# Design review: a minibinder against a bacterial ester cyclase

## The starting design and how it sits

The starting design is a helical minibinder of 65 residues: RSPTMLDFLKSALETAPSEIARAAWQQLEAEARARGLSLEETAADPEFFLKLFLDRVKAYQRAQQ

Its target is a bacterial ester cyclase, or possibly one domain of it: MADTEHDLESHYRAYLRALNERRLDDLVHFVRDTLTYNGEPMERRRYRDMIASDIAAVPDLRFDVGLLVVSGDQVACRLVFDCTPRHEFLGFVPDGGRVSFAEHVFYTFEDGRIATVWSLIDRDALARRLRRVSEG

Co-folded model of the target and the binder:
Amino acid sequence: MADTEHDLESHYRAYLRALNERRLDDLVHFVRDTLTYNGEPMERRRYRDMIASDIAAVPDLRFDVGLLVVSGDQVACRLVFDCTPRHEFLGFVPDGGRVSFAEHVFYTFEDGRIATVWSLIDRDALARRLRRVSEG
Amino acid sequence: RSPTMLDFLKSALETAPSEIARAAWQQLEAEARARGLSLEETAADPEFFLKLFLDRVKAYQRAQQ
């Protein structure tokens, strides 16, 4: 039990390292071919492309752990971001400066790979700092 | 000492809009009462809470468009 949860913690931290090192082709080892993202079915390639798009918009994006809970085959993580968007990001227009926000993500794993993702981004923190794309 | 699912949910509620956070907190409390369990025991089944919480967040985000 404890050893299995420690193994999952190490595996999840390796997933974040792959993201931070931009080794997105490694996601085959961390994400199922098909997963559920916020209640919707999604292919791993689309999940990868979403992350790649975020990184392209925010080249200094880092996925840093603020809070990590591992329970059985589940992971709950508060990710903390302090970064400099260079292009439209999450529906917001960059102003050249740094922004700070959090994301709360809950995962379930099947056979050692992510099967479901529930993601909640603190969009109000972004809205207090940046203008939305559709605001003239 | 070690973080729990309740700690995670508390941190998520602190960063959510106040109206959504209050509703989600009320749902967790009502569910714990219905089950005869503590909040910590109830939070150990996060699919119920997270599903309802995320559905409320999605509704809020749609209303902001």
């Amino acid at each position: 039990m404890a050893d299995t949860e420690h193994d999952l913690e190490s595996h999840y931290r390796a997933y974040l390292r792959a993201l931070n090192e931009r080794r997105l082709d490694d996601l085959v080892h961390f994400v199922r071919d098909t997963l559920t993202y916020n209640g919707e079915p999604m292919e791993r390639r689309r999940y990868r492309d979403m992350i790649a798009s975020d990184i392209a918009a925010v080249p200094d994006l880092r996925f840093d752990v603020g809070l990590l809970v591992v329970s059985g085959d589940q992971v709950a993580c508060r990710l903390v971001f302090d970064c400099t968007p260079r292009h439209e990001f999450l529906g917001f227009v960059p102003d050249g400066g740094r922004v700070s926000f959090a994301e709360h993500v809950f995962y379930t794993f099947e056979d050692g790979r992510i099967a479901t993702v529930w993601s909640l981004i603190d969009r109000d923190a972004l809205a207090r700092r940046l203008r939305r794309v559709s605001e003239g | 000492r070690s973080p729990t699912m309740l700690d995670f949910l508390k941190s998520a509620l602190e960063t959510a809009p106040s109206e959504i956070a209050r509703a989600a907190w009320q749902q967790l409390e009502a569910e714990a009462r219905a089950r005869g369990l503590s909040l910590e025991e109830t939070a150990a089944d996060p699919e119920f809470f997270l599903k309802l919480f995320l559905d409320r967040v999605k509704a809020y985000q749609r209303a902001q468009q």

Every structure and outcome here is a computational prediction, and none has been measured.

The binder lays helices 1 and 4 across the target's strands. Around helix 1, binder Pro3, Met5 and Phe8 cover a patch including target Leu67, Val69 and Ala76. Binder Ser11 and Ala12 hydrogen-bond to target His104, and binder Thr15 meets target Asp122. On helix 4, binder Pro46, Leu50, Phe53, Leu54 and Val57 line up along target Phe106, Trp118 and Leu120, while binder Lys58 reaches target Asn38.

Each round applies its swaps to the running best, initially the starting design. All swaps are in the binder.

## Helix 1 and the loop before it

In round 1, the predicted effect of phenylalanine 8 to serine on binding is strongly negative. The binder's ring lies against target Leu67, Ala76, Cys77 and His104, whereas the serine variant cannot be placed reliably. A small hydroxyl side chain probably leaves this largely nonpolar patch uncovered. Phenylalanine stays.

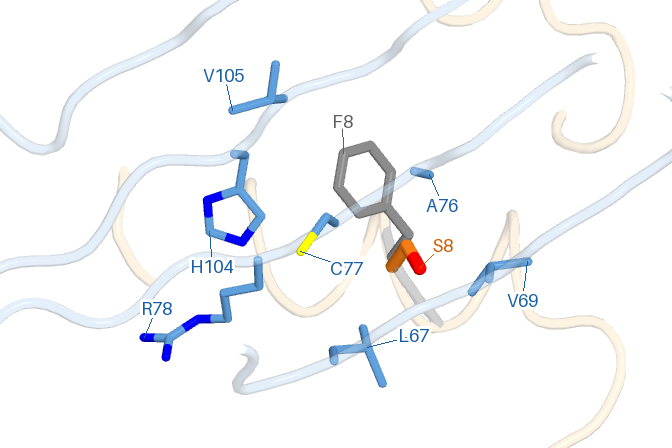
Phenylalanine 8 (gray) to serine (orange), overlaid on the earlier pose, with target residues in blue, including Leu67, Ala76, Cys77 and His104. The close-ups each come from a single predicted structure, whose polar contacts are dashed; the description keeps to bonds found in a majority of the models.

Engineered into the running best in round 2, threonine 4 to leucine is predicted to loosen binding greatly. This loop threonine only grazes target Val69, yet with leucine no dependable pose emerges. So slight a contact does not explain the loss, though threonine may help shape the start of helix 1. The swap is dropped.

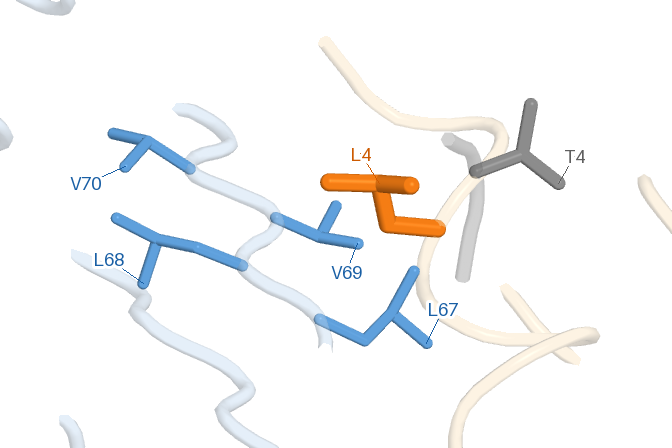
Threonine 4 to leucine, overlaid on the earlier pose, beside target Leu67, Leu68, Val69 and Val70.

In round 3, the serine 11 to glutamate variant is predicted to perform far worse than the running best. Serine sits against target His104 and hydrogen-bonds to it, while the glutamate variant has no convincing placement. The longer, charged side chain probably cannot reproduce that close polar fit. Serine stays.

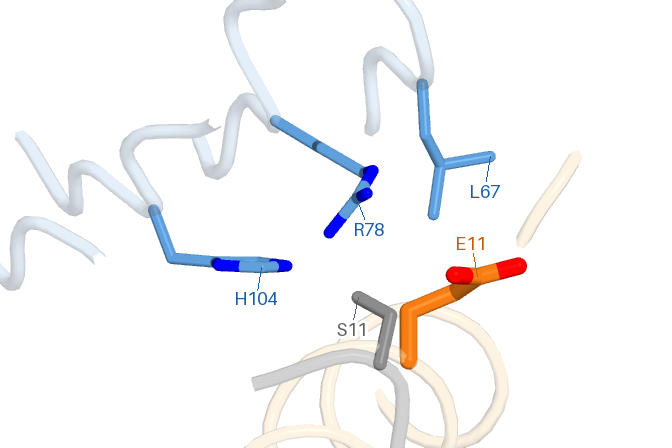
Serine 11 to glutamate, with target Leu67, Arg78 and His104.

## Around target Leu120

Swapped into the running best in round 4, arginine 56 to leucine greatly boosts predicted binding. The arginine, on helix 4, has no lasting contact with the target, but leucine settles against target Leu120. Binder Phe53, Val57 and Gln64 also gain contacts with target His104, Trp118 and Arg123, respectively. Pairing nonpolar side chains here appears to seat the whole helix better. The swap is carried forward.

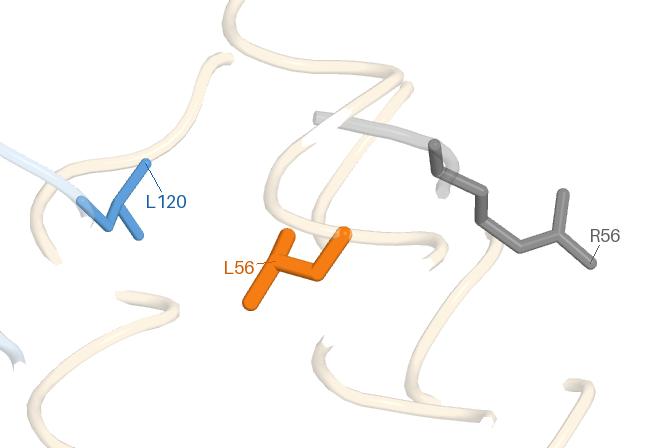
Arginine 56 to leucine beside target Leu120, with the old binder overlaid on the new pose.

Round 5 changes alanine 16 to valine, giving what is expected to be a better binder than the running best. Alanine makes no consistent contact from the loop after helix 1, whereas valine reaches target Leu120, plausibly shielding more of it from water. Binder Val57 also meets that leucine, and binder Tyr60 gains a hydrogen bond to the backbone of target Asp124. Valine joins the running best.

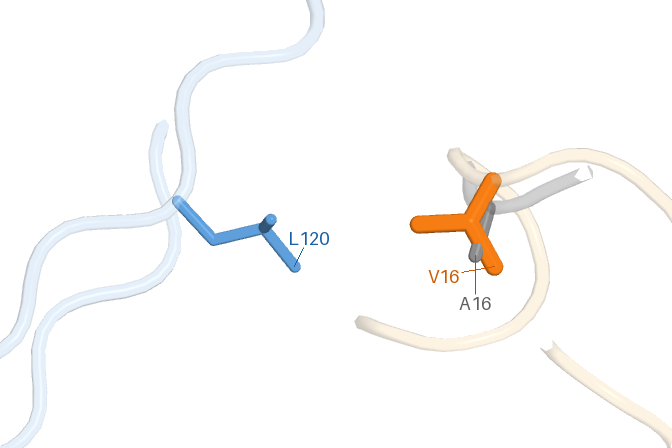
Alanine 16 to valine, with target Leu120.

## Across target Leu67, His104 and Phe106

In round 6, glutamate replaces phenylalanine 8 while leucine 56 goes to phenylalanine, and the pair strongly disfavors predicted binding. Binder Glu8 keeps target Leu67 and forms a salt bridge with target Arg78, but gives up target Ala76, Cys77 and His104. Binder Phe56 only brushes target Leu120. The pose shifts, with binder Phe49 taking over from Pro3 at target Leu67 and Val69. The salt bridge apparently cannot repay the lost packing, though either swap could be responsible. Neither is kept.

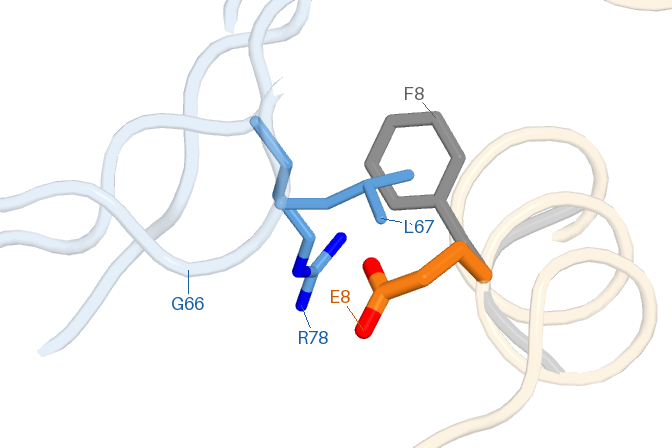
Phenylalanine 8 to glutamate near target Gly66, Leu67 and Arg78, with the old binder overlaid on the new pose.

In round 7, the modelled effect of methionine 5 to phenylalanine with phenylalanine 53 to isoleucine is about neutral. Binder Phe5 retains target Val69, Ala76 and Phe106 and adds Ser71. Binder Ile53 holds target Phe106 and Trp118 but loses His104. Both positions remain hydrophobic, so each swap may be tolerated, or a gain may cancel a loss. The running best is unchanged.

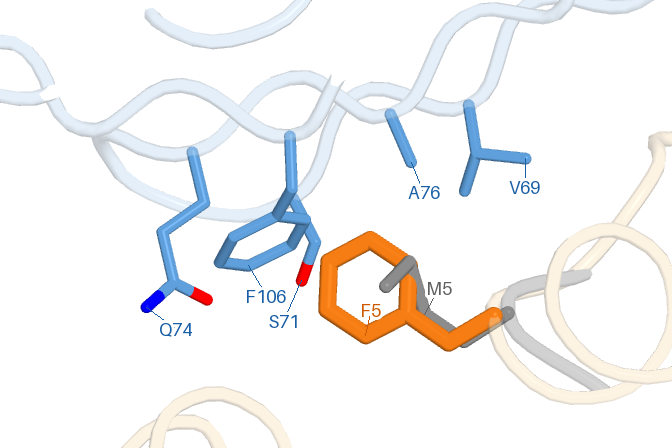
Methionine 5 to phenylalanine, with target Val69, Ser71, Ala76 and Phe106.

Introduced in round 8, aspartate 7 to tyrosine roughly preserves predicted binding. Aspartate scarcely reaches target Leu67, and the tyrosine ring rests on it. However, binder Pro3 and Phe8 lose that same leucine, suggesting that contact is merely redistributed. The swap is not kept.

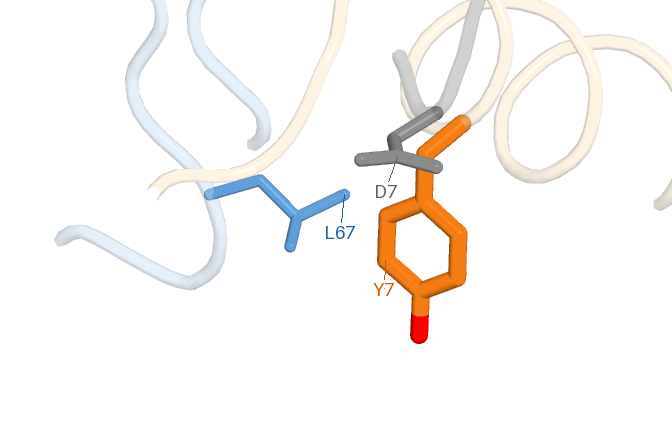
Aspartate 7 to tyrosine, with target Leu67.

In round 9, the variant combining methionine 5 to phenylalanine and alanine 12 to tyrosine is predicted to perform far worse than the running best. Binder Phe5 makes the same contacts as in round 7, which casts suspicion on the tyrosine without isolating it. Binder Tyr12 keeps the backbone hydrogen bond to target His104 and extends to target Leu120. Meanwhile, binder Ser11 and Val16 lose their respective packing against those residues. Both swaps are dropped.

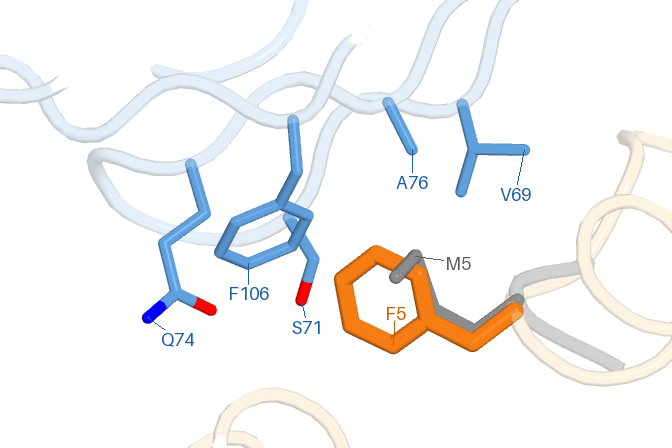
Methionine 5 to phenylalanine, among target Val69, Ser71, Gln74, Ala76 and Phe106.

Swapped in alone in round 10, alanine 12 to leucine severely impairs predicted binding. Like tyrosine, leucine keeps target His104 and adds target Leu120, and binder Ser11 and Val16 lose the same packing. The serine also loses a hydrogen bond to target Arg78. The shared pattern suggests that bulk at position 12 crowds its neighbors off the target. Alanine stays.

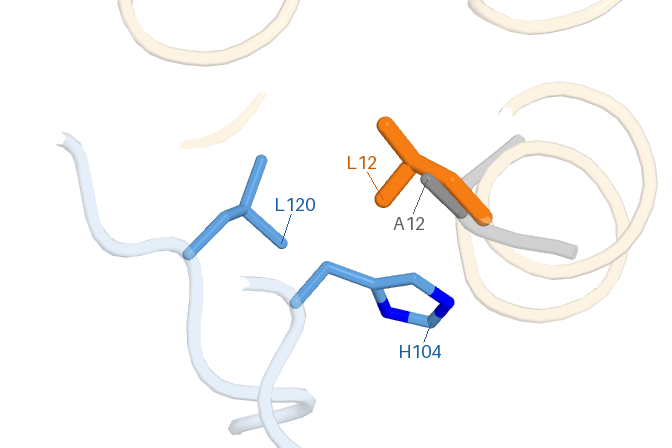
Alanine 12 to leucine, with target His104 and Leu120.

Round 11 changes phenylalanine 8 to isoleucine, giving a binder expected to be on par with the running best. Isoleucine keeps target Leu67, Ala76 and Cys77, and trades target His104 for Val69. Set beside the serine result, this suggests that the position needs hydrophobic bulk but can do without a ring. Phenylalanine is retained.

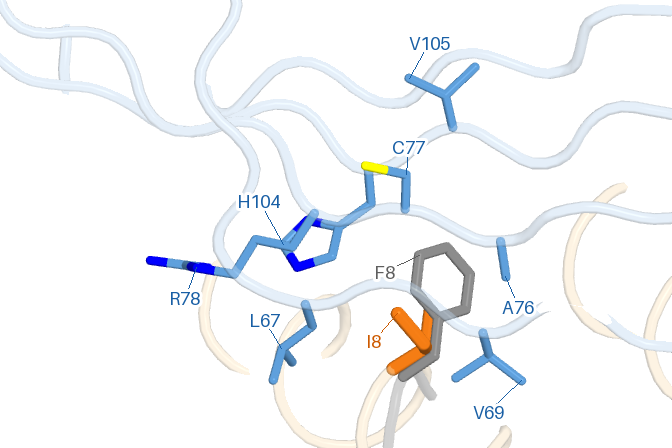
Phenylalanine 8 to isoleucine, with target residues including Leu67, Val69, Ala76, Cys77 and His104.

## Helix 4 and its neighbors

In round 12, phenylalanine 49 to proline has a broadly neutral influence on computed binding. Either residue contacts target Phe106. Binder Pro46 gains a backbone hydrogen bond to target Gln74, while binder Val57 loses target Leu120. Proline usually disrupts helices, but may be tolerated here because it falls early in helix 4. It is not carried forward.

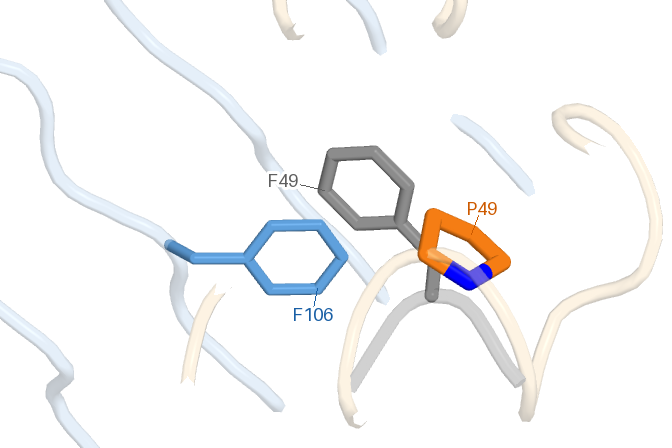
Phenylalanine 49 to proline, with target Phe106.

In round 13, the predicted effect of leucine 56 to phenylalanine on binding is strongly negative. The ring still meets target Leu120, but binder Phe53 loses target His104 and binder Tyr60 loses target Asp124. Shape seems to matter as well as hydrophobicity, with the larger ring unsettling helix 4. This swap could also account for round 6, so the cost of glutamate there remains unknown. Leucine stays.

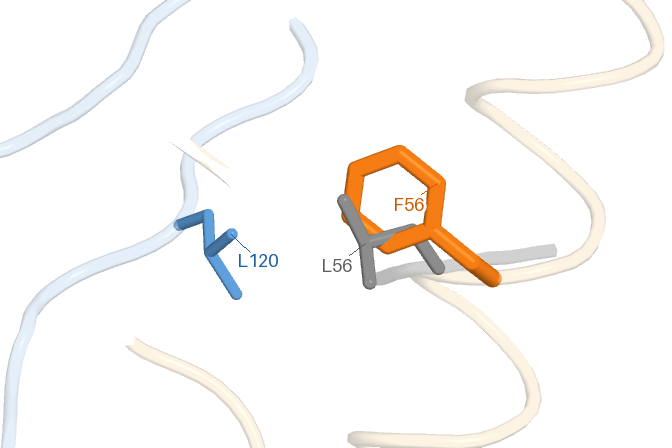
Leucine 56 to phenylalanine, with target Leu120.

Engineered together in round 14, threonine 4 to methionine and proline 46 to histidine are predicted to loosen binding sharply. The original residues lightly touch target Val69 and Gln74, respectively, and neither replacement holds a contact. Binder Pro3, Phe8 and Ser11 also lose their respective contacts with target Val69, Leu67 and Arg78. The result echoes round 2, but removing proline from the start of helix 4 may matter too. Both swaps are dropped.

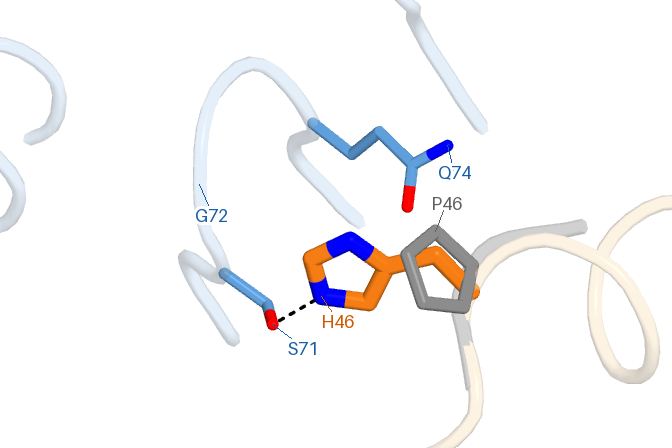
Proline 46 to histidine, with target Ser71, Gly72 and Gln74.

In round 15, the variant with threonine 15 to isoleucine and phenylalanine 53 to tyrosine is predicted to perform on par with the running best. Binder Ile15 keeps target Asp122 and adds His104 and Leu120. Binder Tyr53 stays on target Phe106 and Trp118 and hydrogen-bonds to the backbone of target His104. Binder Ala12, however, loses its hydrogen bond to that histidine, so gains and losses may balance. Neither swap is kept.

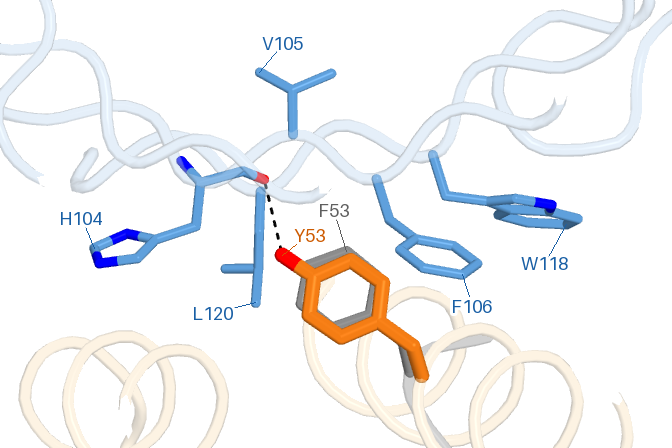
Phenylalanine 53 to tyrosine, with target His104, Phe106, Trp118 and Leu120.

Swapped into the running best in round 16, serine 2 to arginine and leucine 54 to alanine together boost predicted binding. Binder position 2 makes no lasting contact before or after, and alanine touches target Trp118 as leucine does. Binder Pro46 gains a backbone hydrogen bond to target Gln74. The smaller side chain may let helix 4 settle, but the contacts do not clearly explain the gain, and neither swap can take sole credit. Both are carried forward.

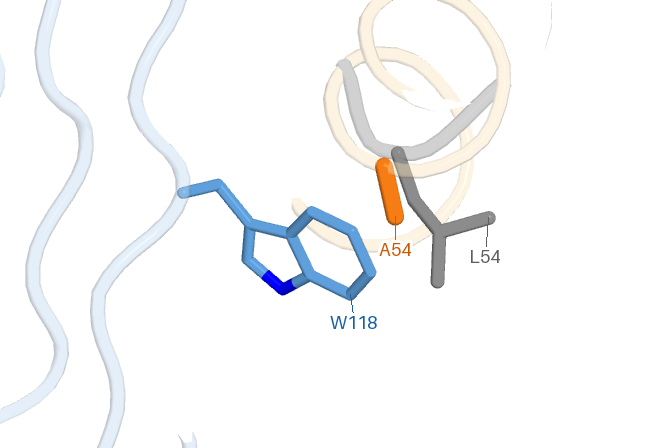
Leucine 54 to alanine, with target Trp118.

Round 17 changes tyrosine 60 to aspartate, leaving the binder likely on par with the running best in the predictions. Tyrosine lies against target Leu120 and Arg123 and hydrogen-bonds to the backbone of target Arg123 and Asp124. Aspartate retains only the leucine contact, so those polar bonds may add little, perhaps because water can replace them. Tyrosine stays.

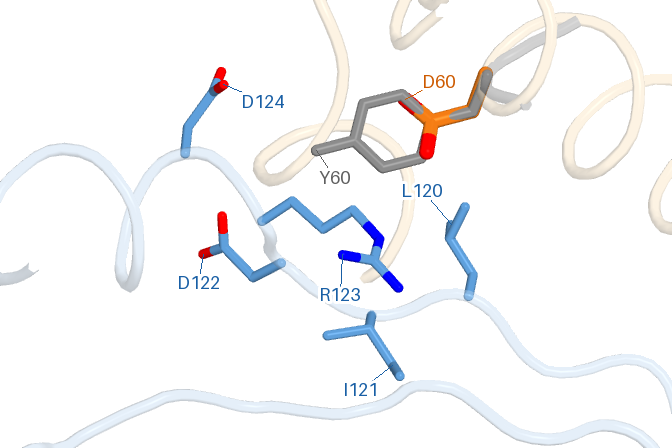
Tyrosine 60 to aspartate, with target Leu120 through Asp124.

## The whole interface

The overall best design comes from round 16: RRPTMLDFLKSALETVPSEIARAAWQQLEAEARARGLSLEETAADPEFFLKLFADLVKAYQRAQQ

It carries serine 2 to arginine, alanine 16 to valine, leucine 54 to alanine and arginine 56 to leucine. It is predicted to bind far better than the start, and its interface is modelled with confidence.

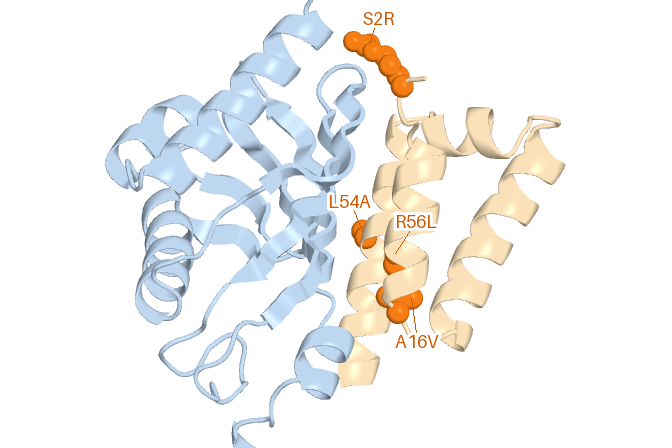
The final complex, with the target pale blue, the binder pale orange and side chains that differ from the start as orange spheres.

## What this target wants from a binder

The predictions favor closely fitted nonpolar coverage of the target's strands. The clearest gains surround target Leu120, with leucine at binder position 56 and valine at 16. Hydrophobic side chains at binder positions 5 and 8 cover the patch around target Leu67, Val69 and Ala76, and either phenylalanine or isoleucine serves at 8. Binder Phe49, Leu50, Phe53, Ala54 and Val57 extend that coverage over target Phe106 and Trp118, although the benefit of binder Ala54 is seen only alongside Arg2.

Opposite target His104, the predictions favor small binder residues: serine at 11 for hydrogen bonding and alanine at 12. They also favor keeping threonine at 4, despite its slight contact. Binder positions 7, 49 and 60 each tolerate the substitution tried.

The swaps to avoid in the binder are serine at 8, glutamate at 11, bulky residues at 12, leucine at 4 and phenylalanine at 56, along with methionine at 4 paired with histidine at 46. A larger side chain tends to be favored only when it reaches the target without costing its neighbors their contacts.